Substitutions in a minibinder against a Caudoviricetes internal virion protein

The target is an internal virion protein from Caudoviricetes: MCLAAAIGLTGKAALAFNVGLGLTAANAVAGNLAARSKAKQVAQQGQIAFKNAENDKRQQQMALAEQKEAKEKAEAQNKFANNIRTLQAMSSIRASEQAGTTVALLLRDQGLQGANFNESINQTMESYRRQYLRNIDATEATFMDRRNQIQSNINEAYNQIPTLAETVLQIGVGGLNSFTSATAIS

The starting design is a 63-residue minibinder with three helices: DLKRPLRGLSRSELRREIVEFMSEVGRLVRKKLDSEEDEEELDEILDELVEYMLDFIERYIRN

Structure prediction before any mutation:
Amino acid sequence: MCLAAAIGLTGKAALAFNVGLGLTAANAVAGNLAARSKAKQVAQQGQIAFKNAENDKRQQQMALAEQKEAKEKAEAQNKFANNIRTLQAMSSIRASEQAGTTVALLLRDQGLQGANFNESINQTMESYRRQYLRNIDATEATFMDRRNQIQSNINEAYNQIPTLAETVLQIGVGGLNSFTSATAIS
Amino acid sequence: DLKRPLRGLSRSELRREIVEFMSEVGRLVRKKLDSEEDEEELDEILDELVEYMLDFIERYIRN
């Protein structure tokens, strides 16, 4: 190789320098290439992981929405049943042979009981709404944490790629220091 | 001390020596490659290293 001759090495010293430097350089370049290939692989795997995390969040939120809908339907049925019960009770009171003052008090009591029951259902449905929103927020927080972890893995893989300066130093320090000694002896 | 021997080369002579060296390095690495993409990436690395080594030697070894 002409580089050893250009820097003044001859004979066995030139041969040893050329072989050692060439192998050192090949290992450094191969290592850089491997690190770049690994970073690309991690990034590609990270894109798949992003998609999977998003899909998992969507599936979780769909399940939460279905659960909320089922609870709301059950409470709407309870309201309807209470309204029917209230009307039937009032009809029975009106058909009774009780004094008008007693009938008025009993009708008011049934109206209050019906209203109080419907209000308790309204409060239950509001509790379901607040629980749903809290659970949705938790799925968003989990997704953001997974996204940040995936991005951190990608960033670390790229940080493992040697810079050009590090690669040249890897080649040169082992060769250049030994070369300085060789030229001083020659 | 490498500064003294290298001061006898012109910039074009030094580039030729670096290119010849890196071409041989590329040959050794290519024996293990099995994809067109890896060969293109290798060529980019080698080209960048040639220019970096030339600039480094010009700035810090020959001065």

The site is largely helical and nonpolar. Binder helix 1 lies near target Ile7, helix 2 covers the target's N-terminus and the stretch from Leu21 to Ala30, and helix 3 bridges target Leu33 and the Leu164–Val168 surface. Target Arg36 and Lys40 form a positively charged edge. All structures and binding effects here are computed, and none has been tested experimentally. Residues belong to the binder unless marked as the target's.

Leu2→Met + Pro5→Ile + Leu33→Val + Tyr52→Phe is predicted to hurt binding. In the starting design, Pro5 rests on target Ile7, Leu33 meets target Leu33, and Tyr52 covers target Leu164, Ala165 and Val168. The variant cannot be placed reliably on the target, so the cause is unclear. The starting design remains the current lead.

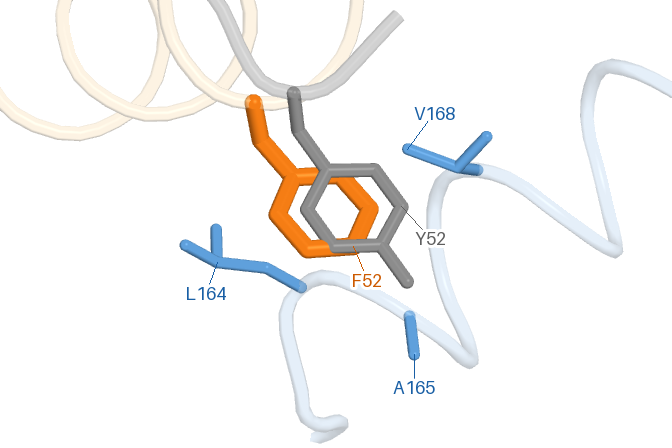
Tyr52→Phe is shown beside target Leu164, Ala165 and Val168, with the old side chain gray, the new one orange and the target residues blue. Only one of the repeated predictions is pictured each time, with dashes for its possible hydrogen bonds; the description keeps to bonds found in a majority of the models.

With Leu28→Glu + Glu48→Leu, the binder is expected to hold the target more loosely. The first substitution puts a charge where leucine lies against target Ala26, and the second removes a carboxylate paired with target Arg36. Either mismatch could matter, although the variant yields no dependable complex to inspect.

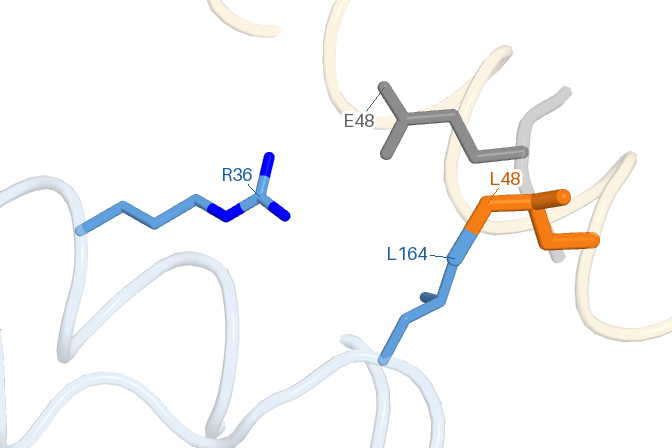
Glu48→Leu is shown with target Arg36 and Leu164.

Carrying Leu28→Ile + Val29→Asn + Ile45→Trp + Tyr52→Phe, the design is modeled as a weaker binder than the current lead. Its position on the target is uncertain. Asparagine may suit target Ala26, Val29 and Ala30 less well than nonpolar valine does, and tryptophan may crowd the space that Ile45 fills beside target Leu33 and Arg36.

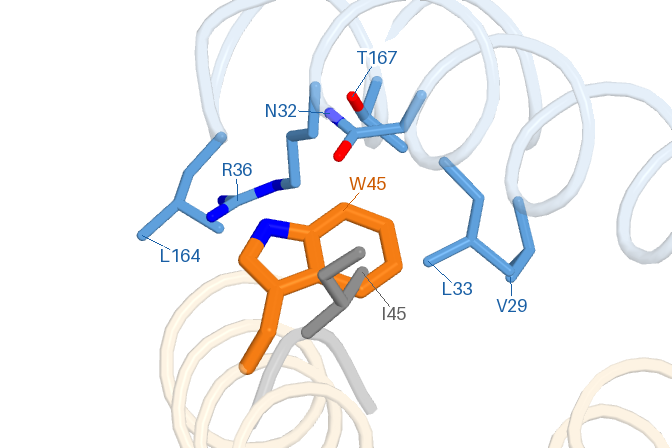
Ile45→Trp is shown among target Val29, Asn32, Leu33, Arg36, Leu164 and Thr167.

Leu2→Phe + Glu41→Gln + Leu42→Gln + Tyr52→Phe leaves predicted binding far weaker. Glu41 in the current lead forms salt bridges with target Arg36 and Lys40, which neutral glutamine cannot retain, while Leu42 only grazes target Val29 and Leu33. The lost charge is a plausible cause, but no reliable bound structure confirms it.

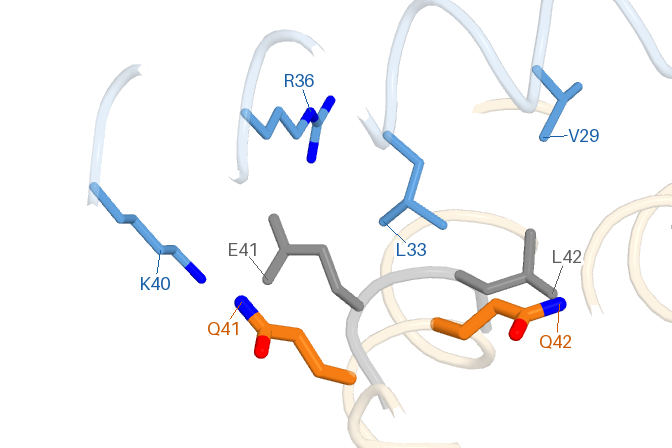
Glu41→Gln + Leu42→Gln is overlaid on the earlier pose, near target Val29, Leu33, Arg36 and Lys40.

Leu2→Pro + Leu6→Tyr + Leu46→Asp + Leu49→Ala appears to hurt modeled binding severely. Aspartate brings a charge to the contact with target Val29, alanine removes most of a side chain that reaches target Leu164 and Thr167, and proline may alter the start of helix 1. These are inferences from the current lead, because the variant has no well-defined placement.

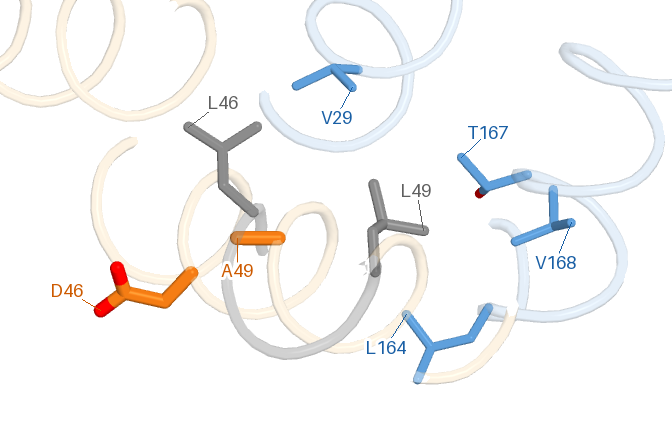
Leu49→Ala + Leu46→Asp is overlaid on the earlier pose, near target Val29, Leu164, Thr167 and Val168.

Leu2→Phe + Glu20→Tyr + Glu41→Asp + Tyr52→Ala improves predicted binding, and this variant becomes the current lead. Where Leu2 only brushes target Leu176, the larger Phe2 engages both that residue and target Ile7. Tyr20 settles against target Met1. The shorter Asp41 gives up target Arg36 but keeps the salt bridge to target Lys40. Ala52 surrenders most of the tyrosine's contacts, while Phe56, one turn along, now reaches target Val168. The new aromatic packing may account for the gain, though no single substitution can be credited.

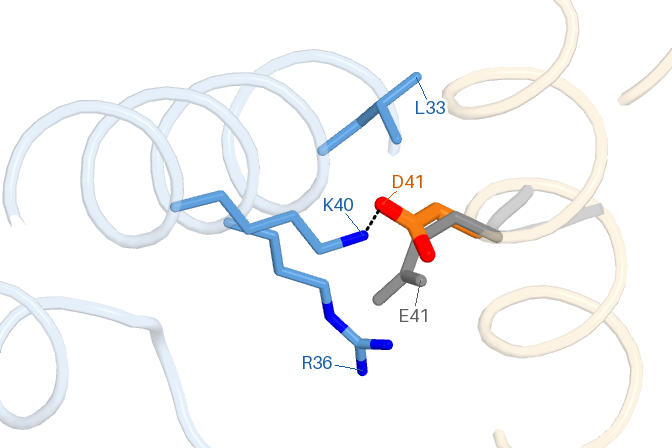
Glu41→Asp is shown with target Leu33, Arg36 and Lys40.

Phe2→Met + Lys3→Arg + Pro5→Ala + Glu17→Leu is predicted to impair binding greatly. It removes the ring that lies against target Ile7 and Leu176, the proline next to target Ala6 and Ile7, and the glutamate beside target Met1. Lys3 has no stable contact to lose. Without a trustworthy complex, the damage cannot be localized.

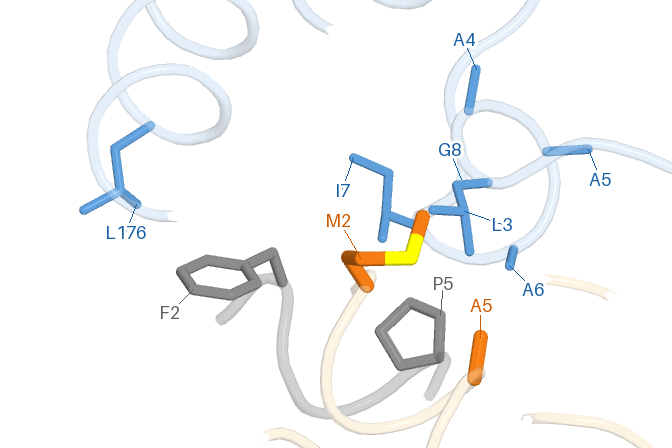
Phe2→Met + Pro5→Ala is overlaid on the earlier pose, near target Leu3 through Gly8 and Leu176.

With Asp38→Leu + Ile45→Tyr, the design is expected to bind much more loosely. Asp38 touches target Leu33 in the current lead, and Ile45 nestles among target Asn32, Leu33 and Arg36. The variant's binding geometry is unresolved. Together with the earlier tryptophan, the result suggests that position 45 has little room for a large ring, although neither substitution is tested alone.

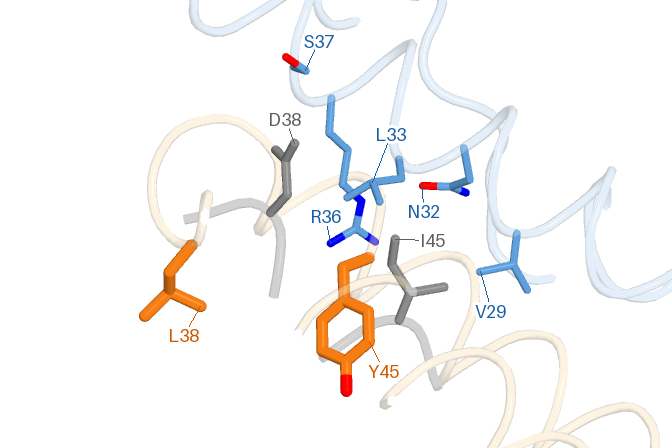
Ile45→Tyr + Asp38→Leu is overlaid on the earlier pose, near target Val29, Asn32, Leu33, Arg36 and Ser37.

Carrying Pro5→Ala + Glu39→Lys, the binder is modeled as stronger than the current lead and replaces it. Ala5 keeps the contact with target Ile7 and exchanges target Ala6 for target Phe179. Phe2 gains target Phe17 and Gly175, and Leu9 picks up target Ala6, while Leu6, Phe21 and Val25 lose target Ile7, Leu3 and Val29, respectively. Replacing the rigid proline may let helix 1 seat differently. Position 39 makes no lasting contact in either form, but its charge reversal could also contribute.

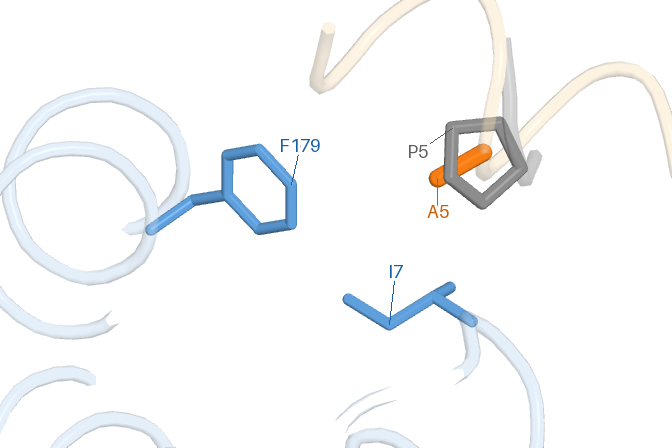
Pro5→Ala is shown with target Ile7 and Phe179, with the earlier binder superimposed on the variant's pose.

Ala5→Ser + Leu9→Ile + Tyr20→Leu + Phe56→Met leaves computed binding much weaker. Polar Ser5 loses target Phe179, Leu20 loses target Cys2 and only skims target Met1, and Met56 holds target Val168 but not Leu169. Ile9 still meets target Ala6. Leu6 regains target Ile7, but Phe2, Glu37 and Asp41 each shed some packing. The loss therefore seems to be spread across the interface.

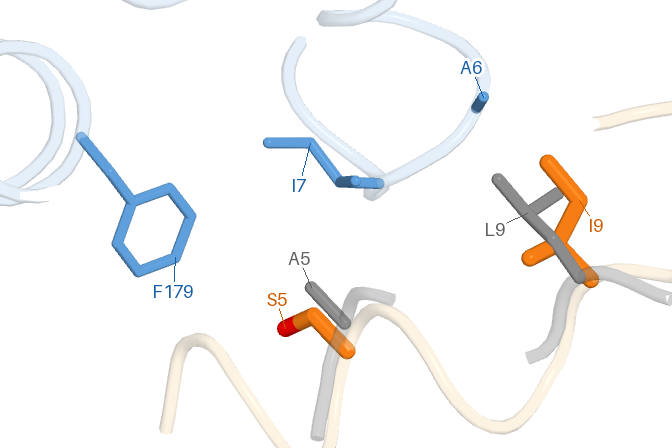
Ala5→Ser + Leu9→Ile is shown with target Ala6, Ile7 and Phe179.

Ala5→Phe + Glu48→Gln appears to cut predicted affinity sharply. Phe5 lies on target Ala6 instead of Ile7 and Phe179, and Phe2 comes away from target Phe17, Gly175 and Leu176, as though the added bulk displaces helix 1. Gln48 stays against target Leu164 but cannot form the salt bridge with target Arg36. Either change may contribute.

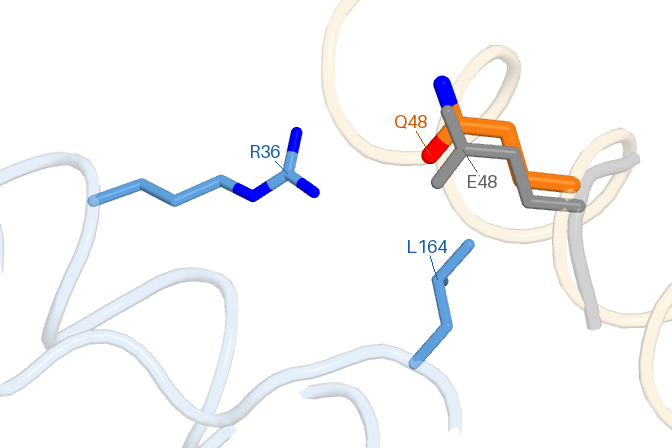
Glu48→Gln is shown with target Arg36 and Leu164.

Leu9→Phe + Glu17→Asp + Asp41→Asn + Leu42→Ile greatly weakens modeled binding, and no credible bound arrangement emerges. In the current lead, Glu17 lies along target Met1, Leu3 and Ala6 and hydrogen-bonds to the backbone of target Leu3. Aspartate, one carbon shorter, may not reach that far. Asn41 keeps roughly the shape of aspartate but lacks the charge that pairs with target Lys40.

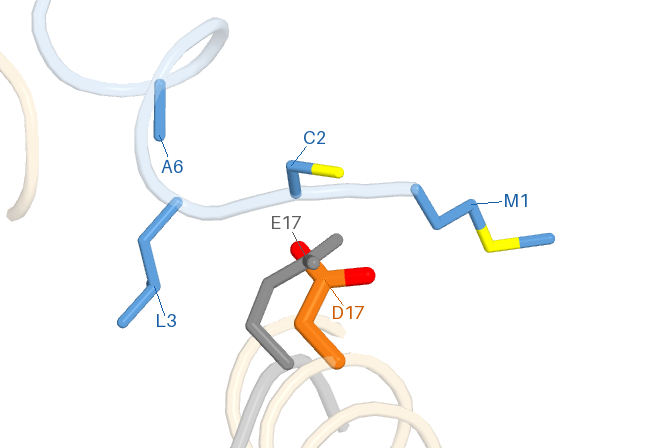
Glu17→Asp is shown with target Met1, Cys2, Leu3 and Ala6.

Asp41→Ser + Phe56→Gly is predicted to be very harmful to binding. Ser41 loses the salt bridge to target Lys40 and scarcely reaches target Leu33. Gly56 has no side chain to cover target Val168 and Leu169, and glycine also tends to destabilize helices. Helix 3 thus loses contacts near both ends, which probably explains the size of the drop.

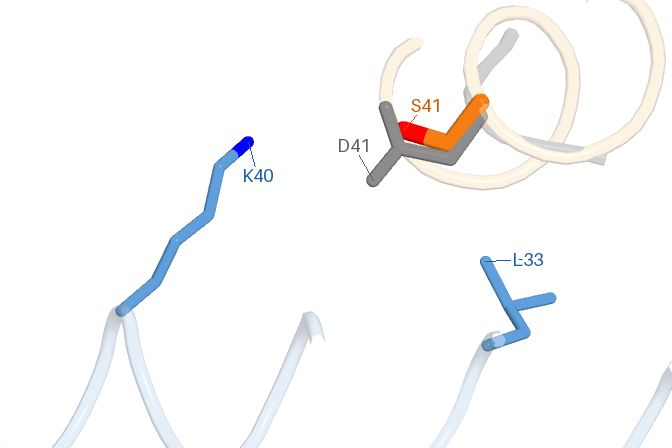
Asp41→Ser is shown with target Leu33 and Lys40.

With Asp1→Ser + Phe2→Leu + Leu9→Ile + Val29→Ala, binding is expected to be far looser. Leu2 retains target Leu176 and Phe179 but misses target Ile7, Phe17 and Gly175, and Ala29 no longer reaches target Ala26 or Val29. Position 1 stays marginal, while Ala5, Tyr20 and Val25 also lose contacts. Ile9, Leu49 and Tyr60 gain target Ile7, Ile171 and Leu176, respectively, but this apparently does not compensate for the smaller side chains.

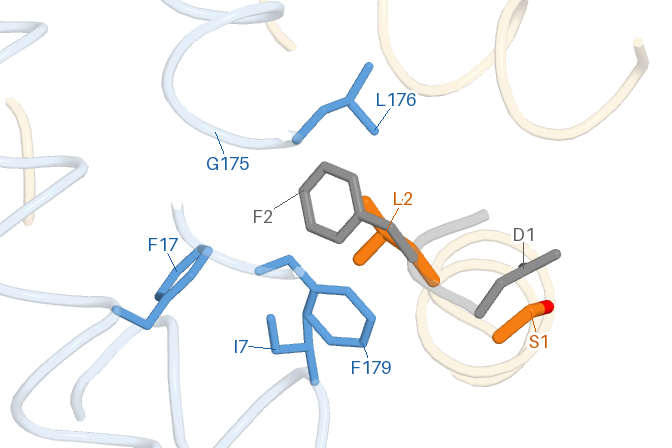
Phe2→Leu + Asp1→Ser is shown with target Ile7, Phe17, Gly175, Leu176 and Phe179.

Carrying Leu6→Ile + Leu28→Ile + Ile45→Val + Leu49→Ile, the binder is modeled as far weaker than the current lead, with no settled position on the target. Leu6 and Leu28 make little or no contact in the lead, whereas Ile45 meets target Asn32, Leu33 and Arg36, and Leu49 meets target Leu164 and Thr167. Valine shortens the reach at position 45, and isoleucine branches closer to the backbone than leucine and suits helices less well. Shape may therefore matter even when hydrophobic character is preserved.

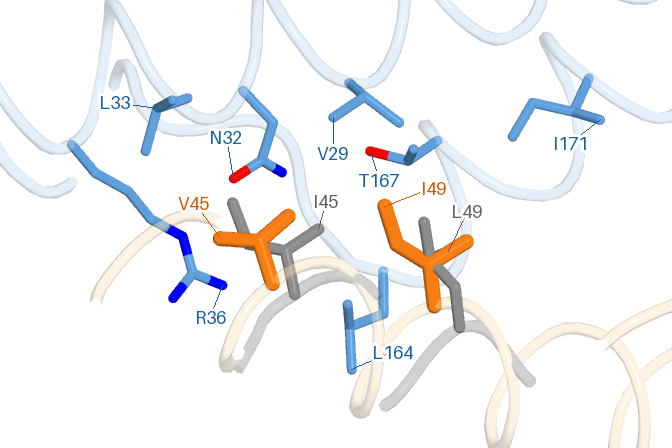
Leu49→Ile + Ile45→Val is overlaid on the earlier pose, near target Asn32, Leu33, Arg36, Leu164, Thr167 and Ile171.

Asp1→Ser + Phe21→Leu + Met53→Leu + Leu54→Phe strengthens predicted binding, and all four substitutions are kept. Leu21 retains target Leu21 but releases target Gly22 and Ala25, while Leu53 meets target Val168 and Ile171 just as methionine does. Ser1 remains peripheral, and Phe54 makes no consistent contact. Val25 regains target Val29 and Leu49 gains target Ile171, whereas Val29 loses target Val29 and Asp41 loses target Leu33. The helices may settle a little differently, but the contacts do not clearly explain the gain.

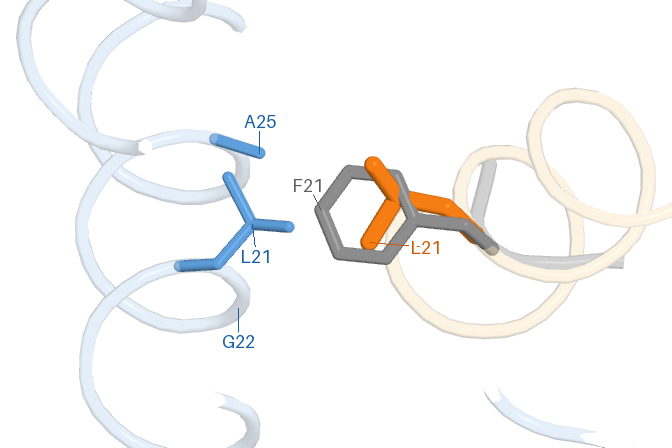
Phe21→Leu is shown with target Leu21, Gly22 and Ala25.

This last variant is the best overall, with a confidently modeled interface and far better predicted binding than the starting design. Its sequence is: SFKRALRGLSRSELRREIVYLMSEVGRLVRKKLDSEEDKEDLDEILDELVEALFDFIERYIRN

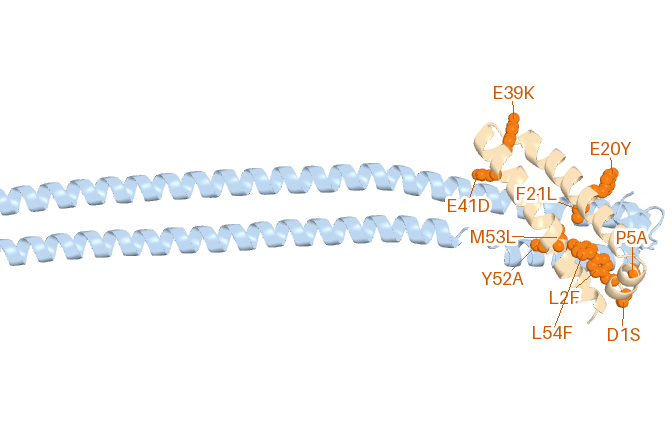
The final complex is shown with the target pale blue, the binder pale orange and the side chains that differ from the start as orange spheres.

The predictions favor a broad nonpolar face with acidic residues at its edges, although every variant combines substitutions and individual preferences remain inferences. On helix 1, they favor aromatic Phe2 against target Phe17, Gly175, Leu176 and Phe179, with a small, nonpolar Ala5 nearby. On helix 2, Glu17 reaches the backbone of target Leu3, Tyr20 covers target Met1 and Cys2, and aliphatic Leu21, Val25 and Val29 follow the target helix from Leu21 to Val29.

On helix 3, the favored pattern places Ile45 against target Asn32, Leu33 and Arg36, Leu46 against target Val29, and Leu49, Ala52, Leu53 and Phe56 along the target's Leu164–Ile171 surface. Glu37 and Asp41 pair with target Lys40, and every variant that neutralizes position 41 is predicted to bind far more weakly. Glu48 is also retained, although its salt bridge is absent from the final model. The predictions argue against large rings at positions 5 and 45, polar or truncated side chains at 29, 46 and 49, and removing the aromatic rings at 2, 20 and 56.